Designing an antibody Fv against the RimM PRC barrel domain

The residue to get your bearings from is a glutamate on one of the target's strands, where loops from both antibody chains meet. The target is the PRC barrel domain of ribosome maturation factor RimM from Parvibaculum lavamentivorans. Nothing here is measured: structures and outcomes alike come from a prediction model.

Target sequence: EEGWYYADLIGLRAVGLDGRDYGRIAGVENFGAGDLLEIAPAEGGQTVLMGFTDENVPEVDIAGGRVVIDPPAGT

Starting Fv: VH: QVQLVQSGAEVKKPGASVKVSCKASGYTSTSRLLNWMRQAPGQGLEWMGWILITKGKPTYADKFQGRVTFTLDTSISTAYMELSRLRSDDTAVYYCARFNLLGGSGLAYWGQGTLVTVSS VL: DVVMTQSPLSLPVTLGQPASISCRSSQSLLLNNGNSSLHWYLQKPGQSPQLLIYLASNRASGVPDRFSGSGSGTDFTLKISRVEAEDVGVYYCMQYLDLPYTFGQGTKLEIK

Backbone model:
């Protein structure tokens, strides 16, 4: 629908609604209950997983190198 | 195609508030973020912030924090920008705009603008 | 905040001649994919801004090929190969990299 594949997301900046840098997309995983977006912080450390849904990912801009995210509380 | 239709021009006194509406129609797969900008007469454009239309969750530029409120009425596909404690330098055309997810990047869908005049 | 600086601010042009507008950012707009998060808008008299060029060099849908954008990082140029009467208006560059999003002051193009 959007004209992109999950592989196209790898390496994009993940930026919050307030401009916070969450790092880069490391992958999209599916553990049987829906797709999860995996984000690797720029400084390293544990990746963050969040549901890959329209509510949590309001904007995907492949050419602009970035997605806008709004992680659920306590993610 | 997305069409954004804004409310009409308003004249206000300093200290009052104004509420500008932006009604969406012709929905497409554009971004879920609705941006608000303004343009003072003879001057450039300023980004005021955006609202996530799926959650009603706003983000405001620091300059407007504390004076601006973005809200939604999803039952009529309408977003609102309210600016309080108006000053004469708030006189501007106010725009809503949405990002283009298909065929590129950038703010491709703009409302027609709402002139707000603040004068004593 | 990222400061966007345009030059010239006023651009009188003879019909049919080329025009060139410069935009500079106070910080690099370069993305890891080689694109730059810089967009150009035209605001025709009495109208809302319309997107002309996205990511420095890509024409938006319906924009004539006489418009072209170039540049990367901090220095960008919009060119019109042959100015037509319908090109009159104010041109803005905009960065879409970091909040708050910011615009240049505008360049008013007029036919002389």
């Amino acid at each position: 629908e959007e004209g992109w594949y999950y592989a196209d997301l790898i390496g994009l900046r993940a930026v919050g609604l307030d401009g916070r840098d969450y790092g880069r997309i490391a992958g999209v995983e599916n553990f049987g209950a829906g797709d999860l977006l995996e984000i690797a912080p720029a400084e390293g450390g544990q990746t963050v997983l969040m549901g890959f849904t329209d509510e949590n990912v309001p904007e995907v801009d492949i050419a602009g190198g970035r997605v806008v995210i709004d992680p659920p509380a306590g993610t | 195609q997305v069409q954004l239709v804004q409310s009409g021009a308003e004249v206000k006194k300093p200290g009052a508030s104004v509420k500008v509406s932006c009604k969406a129609s012709g929905y497409t797969s554009t971004s879920r973020l609705l941006n608000w900008m303004r343009q003072a007469p003879g001057q450039g454009l300023e980004w005021m912030g955006w609202i996530l239309i799926t959650k009603g969750k706003p983000t405001y530029a620091d300059k407007f924090q504390g004076r601006v409120t973005f809200t939604l009425d999803t039952s009529i596909s309408t977003a609102y920008m309210e600016l309080s404690r108006l000053r004469s330098d708030d006189t501007a055309v106010y725009y809503c705009a949405r990002f283009n997810l298909l065929g590129g990047s950038g703010l491709a869908y703009w409302g027609q603008g709402t002139l707000v005049t603040v004068s004593s | 905040d990222v400061v966007m600086t345009q030059s010239p601010l006023s651009l009188p042009v003879t019909l049919g001649q080329p025009a060139s507008i410069s935009c500079r950012s106070s910080q690099s707009l370069l993305l890891n994919n080689g694109n730059s998060s810089l967009h150009w808008y035209l605001q025709k008299p009495g109208q809302s801004p319309q997107l002309l060029i996205y990511l420095a060099s890509n024409r938006a849908s319906g924009v004539p090929d006489r418009f072209s954008g170039s540049g990367s990082g901090t220095d960008f140029t919009l060119k019109i190969s042959r100015v037509e009467a319908e090109d009159v208006g104010v041109y803005y560059c905009m960065q879409y990299l970091d909040l708050p999003y910011t615009f240049g002051q505008g360049t008013k193009l007029e036919i002389k």

Binder residues carry HC (heavy chain) or LC (light chain), and residues without a prefix are the target's. Numbering runs sequentially along each chain, with no antibody scheme. That glutamate is E59. At the start, the HC loops cover it along with L17, P58, V68 and D70, while the LC loops reach R13, R66 and the helical turn at A63 and G64.

1. The first mutant pairs HC L107F with LC N32D. HC L107 in CDR-H3 has no lasting target contact, and LC N32 in CDR-L1 only grazes G11 and R24. Per the model, binding moves upward from the start, and both swaps are kept. LC D32 forms a salt bridge with R24, while HC F107 stays off the target. The charge pair is the likelier explanation, but neither swap is tested alone.

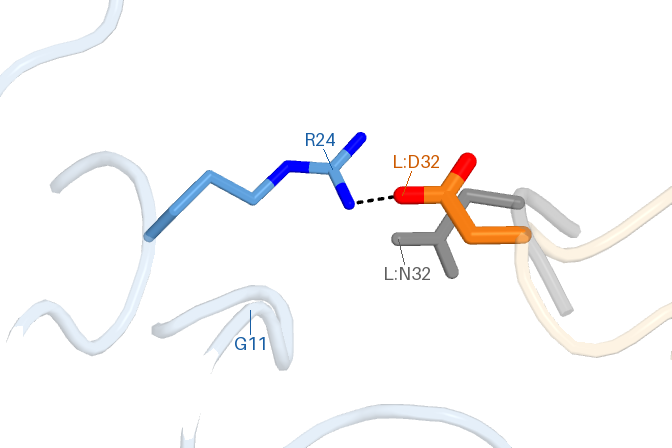
LC N32D near G11 and R24, with the old side chain gray, the new one orange and target residues blue. Only one of the repeated predictions is pictured each time, with dashes for its possible hydrogen bonds; some don't hold up in repeat predictions, and the text doesn't count them.

2. LC D98E lengthens a CDR-L3 aspartate that forms a salt bridge with R13. The mutant is predicted to bind much like the best design so far and is not kept. The glutamate holds no steady contact, which suggests this bridge is worth little.

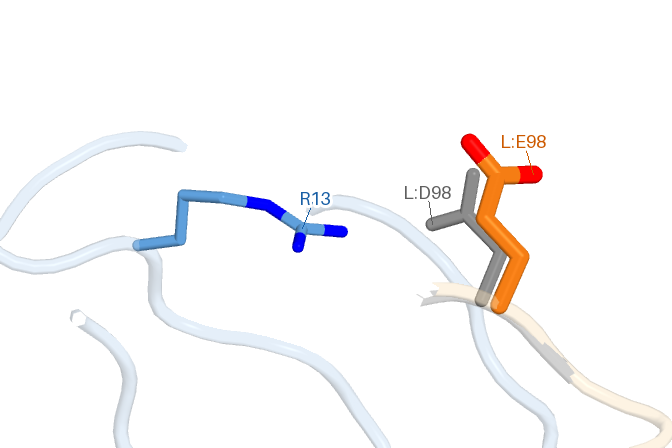
LC D98E beside target R13.

3. LC L31N replaces a CDR-L1 leucine resting against G64. The swap enhances predicted affinity and is carried forward. The asparagine hydrogen-bonds to the G64 backbone, and LC Y96 shifts its hydrogen bonding from E59 and R66 to D61. Glycine leaves its backbone accessible, so a neutral amide plausibly suits this spot better than a hydrocarbon.

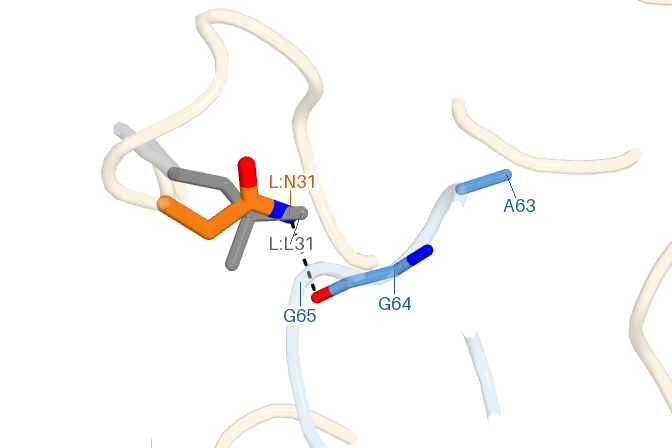
LC L31N with target A63, G64 and G65.

4. HC F99R changes a CDR-H3 phenylalanine that just brushes E59, D61 and R66. Modelled binding moves neither up nor down, so the phenylalanine stays. The arginine forms salt bridges with E59 and D61, but it sits near the positive R66, and HC S105 loses its hydrogen bond to D61. Gains and costs probably cancel.

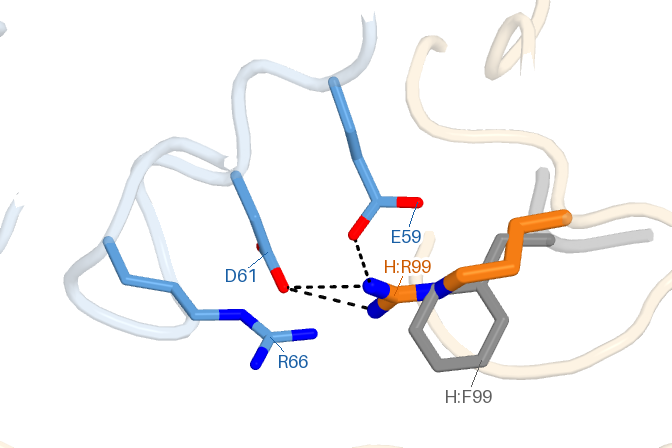
HC F99R with target E59, D61 and R66.

5. This mutant combines HC K57Y and LC Y96R. HC K57 in CDR-H2 lies against L17 and pairs with D70, while LC Y96 in CDR-L3 hydrogen-bonds to D61 and leans on R66. It is predicted to bind far more loosely and is dropped. HC Y57 still touches L17 and D70 but cannot make the salt bridge. LC R96 bridges to E59 and D61 at the price of approaching R66. Either the lost bridge or the repulsion could be responsible.

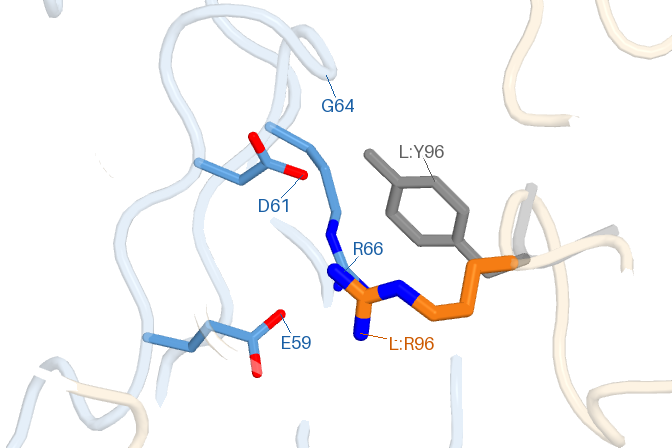
LC Y96R with target E59, D61, G64 and R66.

6. LC S37Q enlarges a CDR-L1 serine that hardly reaches G64. The swap reduces predicted affinity and is left out. The glutamine gains a hydrogen bond to the G64 backbone, but HC L101 and LC Y96 lose packing against D61, and HC K55 loses its bond to the D70 backbone. Fitting the longer side chain may shift the whole interface.

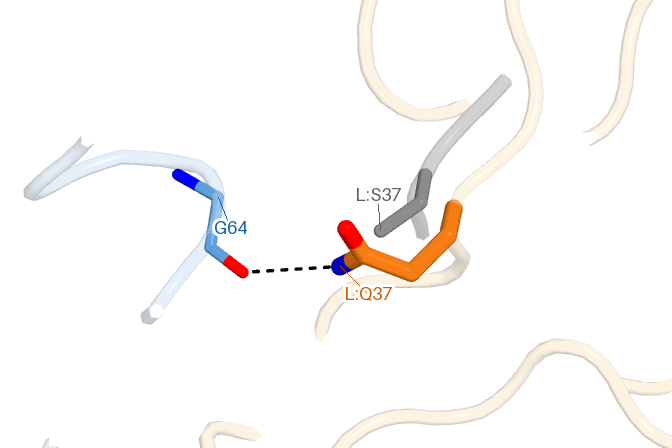
LC S37Q beside target G64.

7. HC L33A trims a CDR-H1 leucine nestled against P58, E59 and V68. Computed binding falls sharply relative to the best design so far, so the leucine stays. The model cannot place this mutant reliably, leaving no new contacts to read. Presumably alanine is too small to cover the nonpolar patch at P58 and V68.

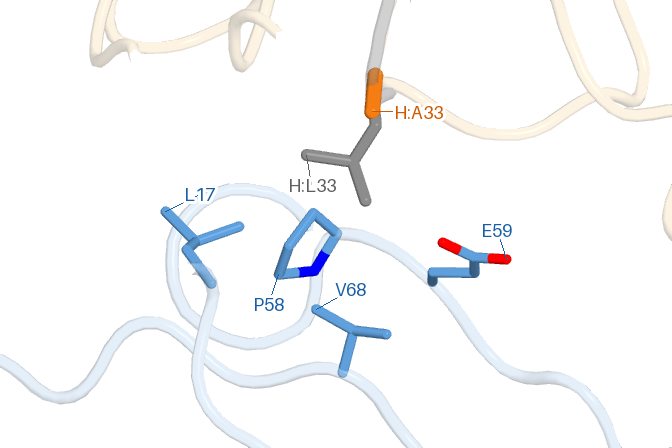
HC L33A with target L17, P58, E59 and V68.

8. HC T59M comes with LC Y96D. HC T59 in CDR-H2 touches L17 and hydrogen-bonds to its backbone, and LC Y96 contacts D61 and R66. The mutant is expected to bind far more loosely, and neither swap is kept. HC M59 moves onto D18, while LC D96 makes a backbone hydrogen bond with R66 but sits close to D61. Repulsion between the acids is a plausible cause, though this pair alone cannot show it.

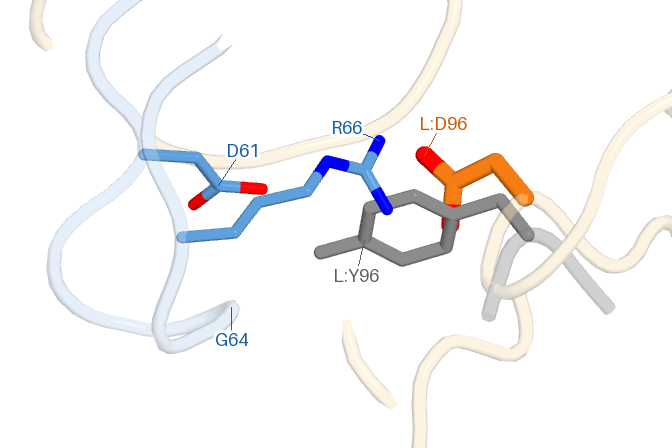
LC Y96D with target D61, G64 and R66.

9. HC F99M replaces the ring that skims E59, D61 and R66. The swap lowers predicted affinity and is dropped. Methionine settles against E59 and D61, but HC L101 loses both, and LC Y96 trades its D61 hydrogen bond for bonds to E59 and R66. The ring may help position its neighbours, and methionine has none of arginine's salt bridges to offer in compensation.

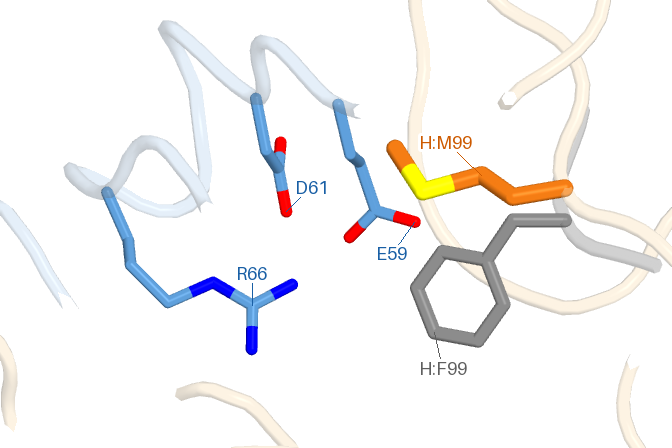
HC F99M with target E59, D61 and R66.

10. HC T59M now appears alone, replacing the threonine bonded to the L17 backbone. Per the model, binding holds about level, and the threonine stays. Methionine lies against L17 and D18 without that bond, and the salt bridge from LC D32 to R24 also lapses. Added packing may make up the difference. This result points to LC Y96D, alone or in combination, as the trouble in mutant 8.

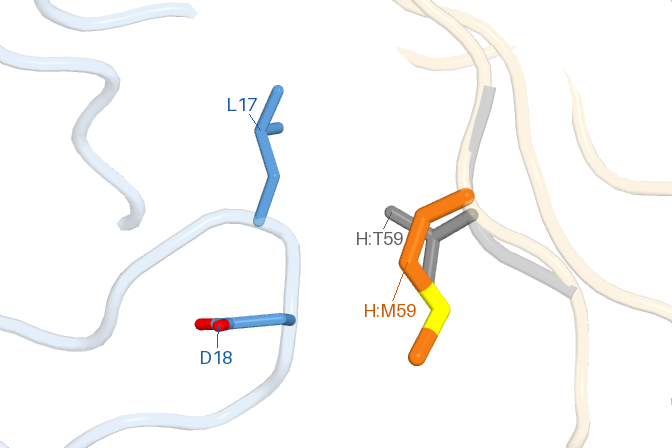
HC T59M with target L17 and D18.

11. This mutant carries HC F99N and LC N33L. HC F99 lightly contacts E59, D61 and R66, and LC N33 in CDR-L1 hydrogen-bonds to the backbone of I62 and A63. It is predicted to bind more loosely and is not kept. HC N99 only grazes E59, and LC L33 rests on A63 and G65 without the hydrogen bonds. HC L101 and HC S105 also let go of D61. Either swap could account for the decline.

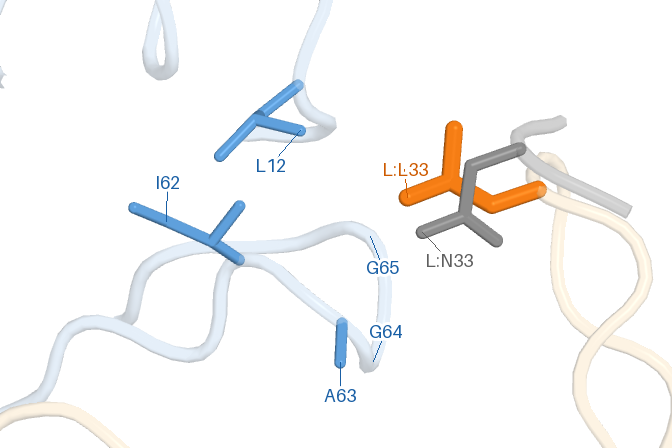
LC N33L with target L12 and I62 through G65.

12. LC N31D turns the amide bonded to the G64 backbone into an acid. The swap greatly reduces predicted affinity, so the asparagine stays. Aspartate touches G64 without the hydrogen bond, and HC packing against P58, V68 and D70 is lost in places. Unlike asparagine, aspartate cannot donate to a backbone carbonyl, and unlike the original leucine, it brings a charge that is probably costly to bury.

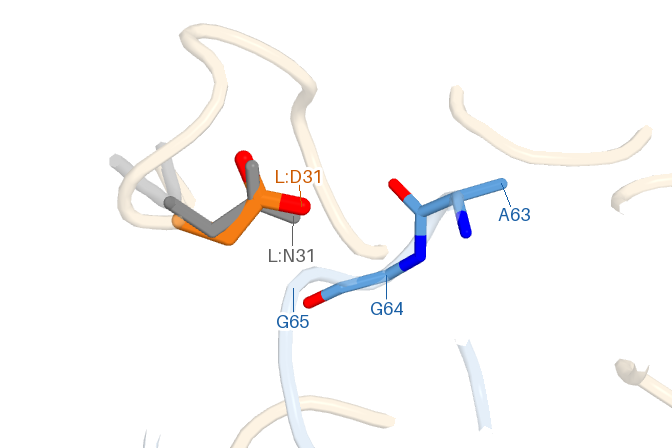
LC N31D with target A63, G64 and G65.

13. HC L101M is paired with LC Y96R. HC L101 in CDR-H3 lies along E59 and D61, and LC Y96 contacts D61 and R66. Modelled binding moves neither way, leaving the best design so far unchanged. HC M101 touches E59 and V60, and LC R96 again bridges to E59 and D61 near R66. Since the arginine is tolerated here, suspicion for mutant 5 shifts toward HC K57Y, although the methionine could be masking a cost.

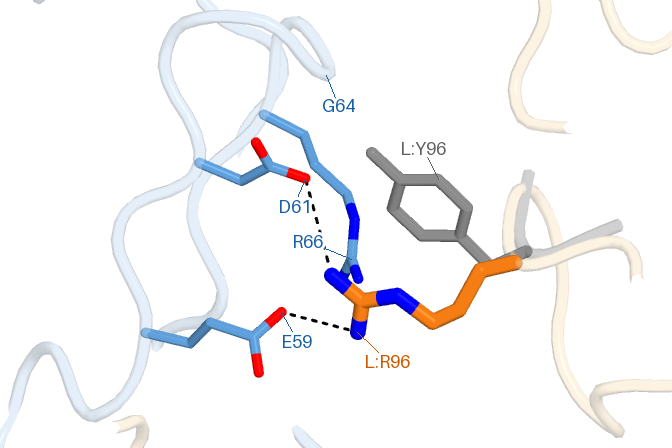
LC Y96R among target E59, D61, G64 and R66.

14. LC N33W replaces the asparagine that holds the backbone of I62 and A63. The mutant is predicted to bind slightly more loosely and is set aside. Tryptophan spreads over G11, L12 and G65, hydrogen-bonding to the backbone of both glycines, while LC N35 loses its bond to A63. The new contacts seem to repay most of what is lost on the helical turn.

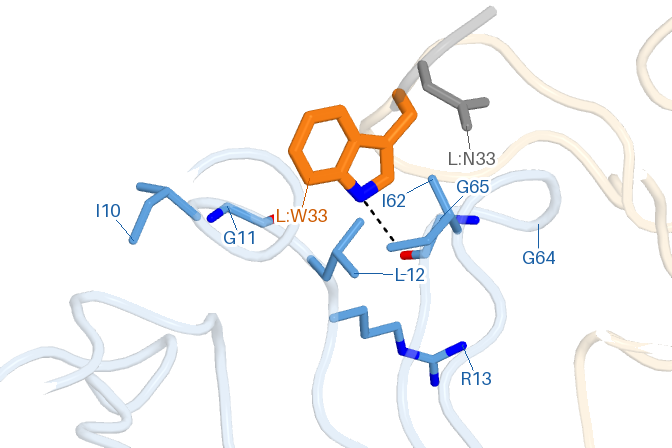
LC N33W with target I10 through R13, I62, G64 and G65.

15. HC L52N changes a CDR-H2 leucine lying against L17, P58 and D70. The swap enhances predicted affinity, making this the best design so far. Asparagine keeps the P58 contact and hydrogen-bonds to D70 and the E55 backbone, while HC K55 gains a bond to N56. An amide likely satisfies polar groups that leucine merely covers.

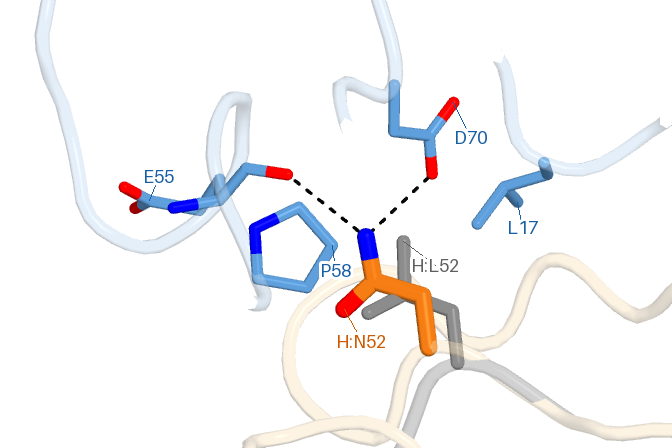
HC L52N with target L17, E55, P58 and D70.

16. HC F99M is tried on this updated design, where the ring still only brushes E59, D61 and R66. Per the model, binding moves downward, and the swap is dropped. Methionine touches E59, but HC L101 again loses E59 and D61, and HC S105 loses its D61 bond. The repeat supports the idea that the ring organizes CDR-H3.

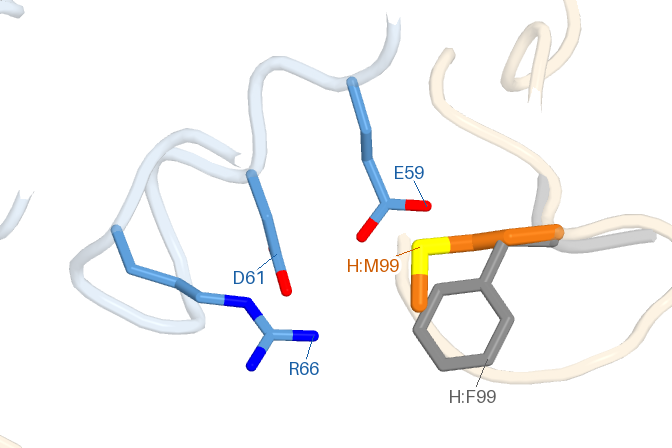
HC F99M beside target E59, D61 and R66.

17. HC N100D alters a CDR-H3 asparagine with no persistent target contact. The mutant is expected to bind like the best design so far and is not kept. The aspartate also stays clear of the target, which probably explains why its charge matters so little.

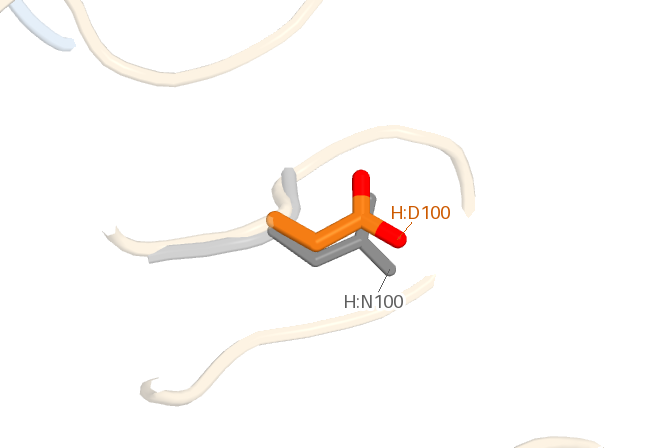
HC N100D, with no target residue near enough to draw.

18. HC L101W replaces the leucine now lying along E59, V60 and D61. The swap reduces predicted affinity, so the leucine stays. Tryptophan finds no stable contact, and the hydrogen bonds from LC Y101 to R66 and from LC N33 to I62 disappear. The indole is probably too bulky for a space that accepts leucine or methionine.

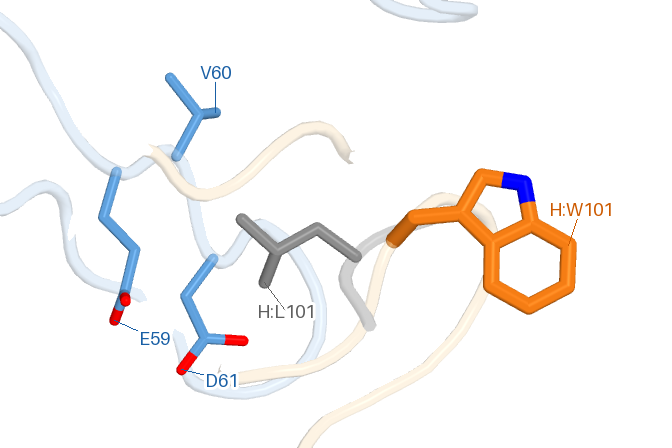
HC L101W with target E59, V60 and D61.

The overall best is mutant 15, which carries HC L52N, HC L107F, LC L31N and LC N32D. It is predicted to bind far better than the start, and its interface is modelled with confidence.

Final Fv: VH: QVQLVQSGAEVKKPGASVKVSCKASGYTSTSRLLNWMRQAPGQGLEWMGWINITKGKPTYADKFQGRVTFTLDTSISTAYMELSRLRSDDTAVYYCARFNLLGGSGFAYWGQGTLVTVSS VL: DVVMTQSPLSLPVTLGQPASISCRSSQSLLNDNGNSSLHWYLQKPGQSPQLLIYLASNRASGVPDRFSGSGSGTDFTLKISRVEAEDVGVYYCMQYLDLPYTFGQGTKLEIK

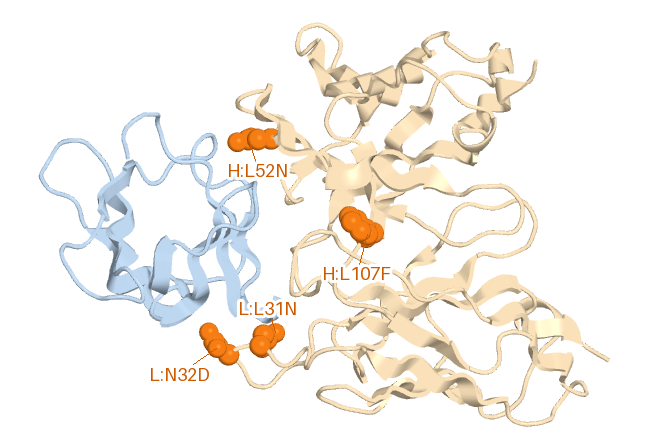
The final complex, with the target pale blue, the binder pale orange and side chains that differ from the start as orange spheres.

So what does this target want? The predictions favor large hydrophobic side chains, HC L33 and HC W50, over L17, P58 and V68, with polar partners around them. HC R32 pairs with D54, HC K55 and HC K57 pair with D70, and HC N52 links D70 to the E55 backbone. Along E59 to D61, they favor a medium aliphatic residue at HC 101, a phenylalanine nearby at HC 99, and hydroxyls from HC S31, HC S105 and LC Y96. The backbone from I62 to G64 suits neutral amides at LC 31, LC 33 and LC 35, and an acid at LC 32 can meet R24.

The predictions argue against shrinking HC 33, placing an acid at LC 31 or probably LC 96, using methionine at HC 99, and adding bulk at HC 101, LC 37 or, more mildly, LC 33. Removing the charge at HC 57 also looks risky. Arginines facing E59 and D61 bring no predicted gain, probably because R66 is so close, so weigh each new contact against what its neighbours give up.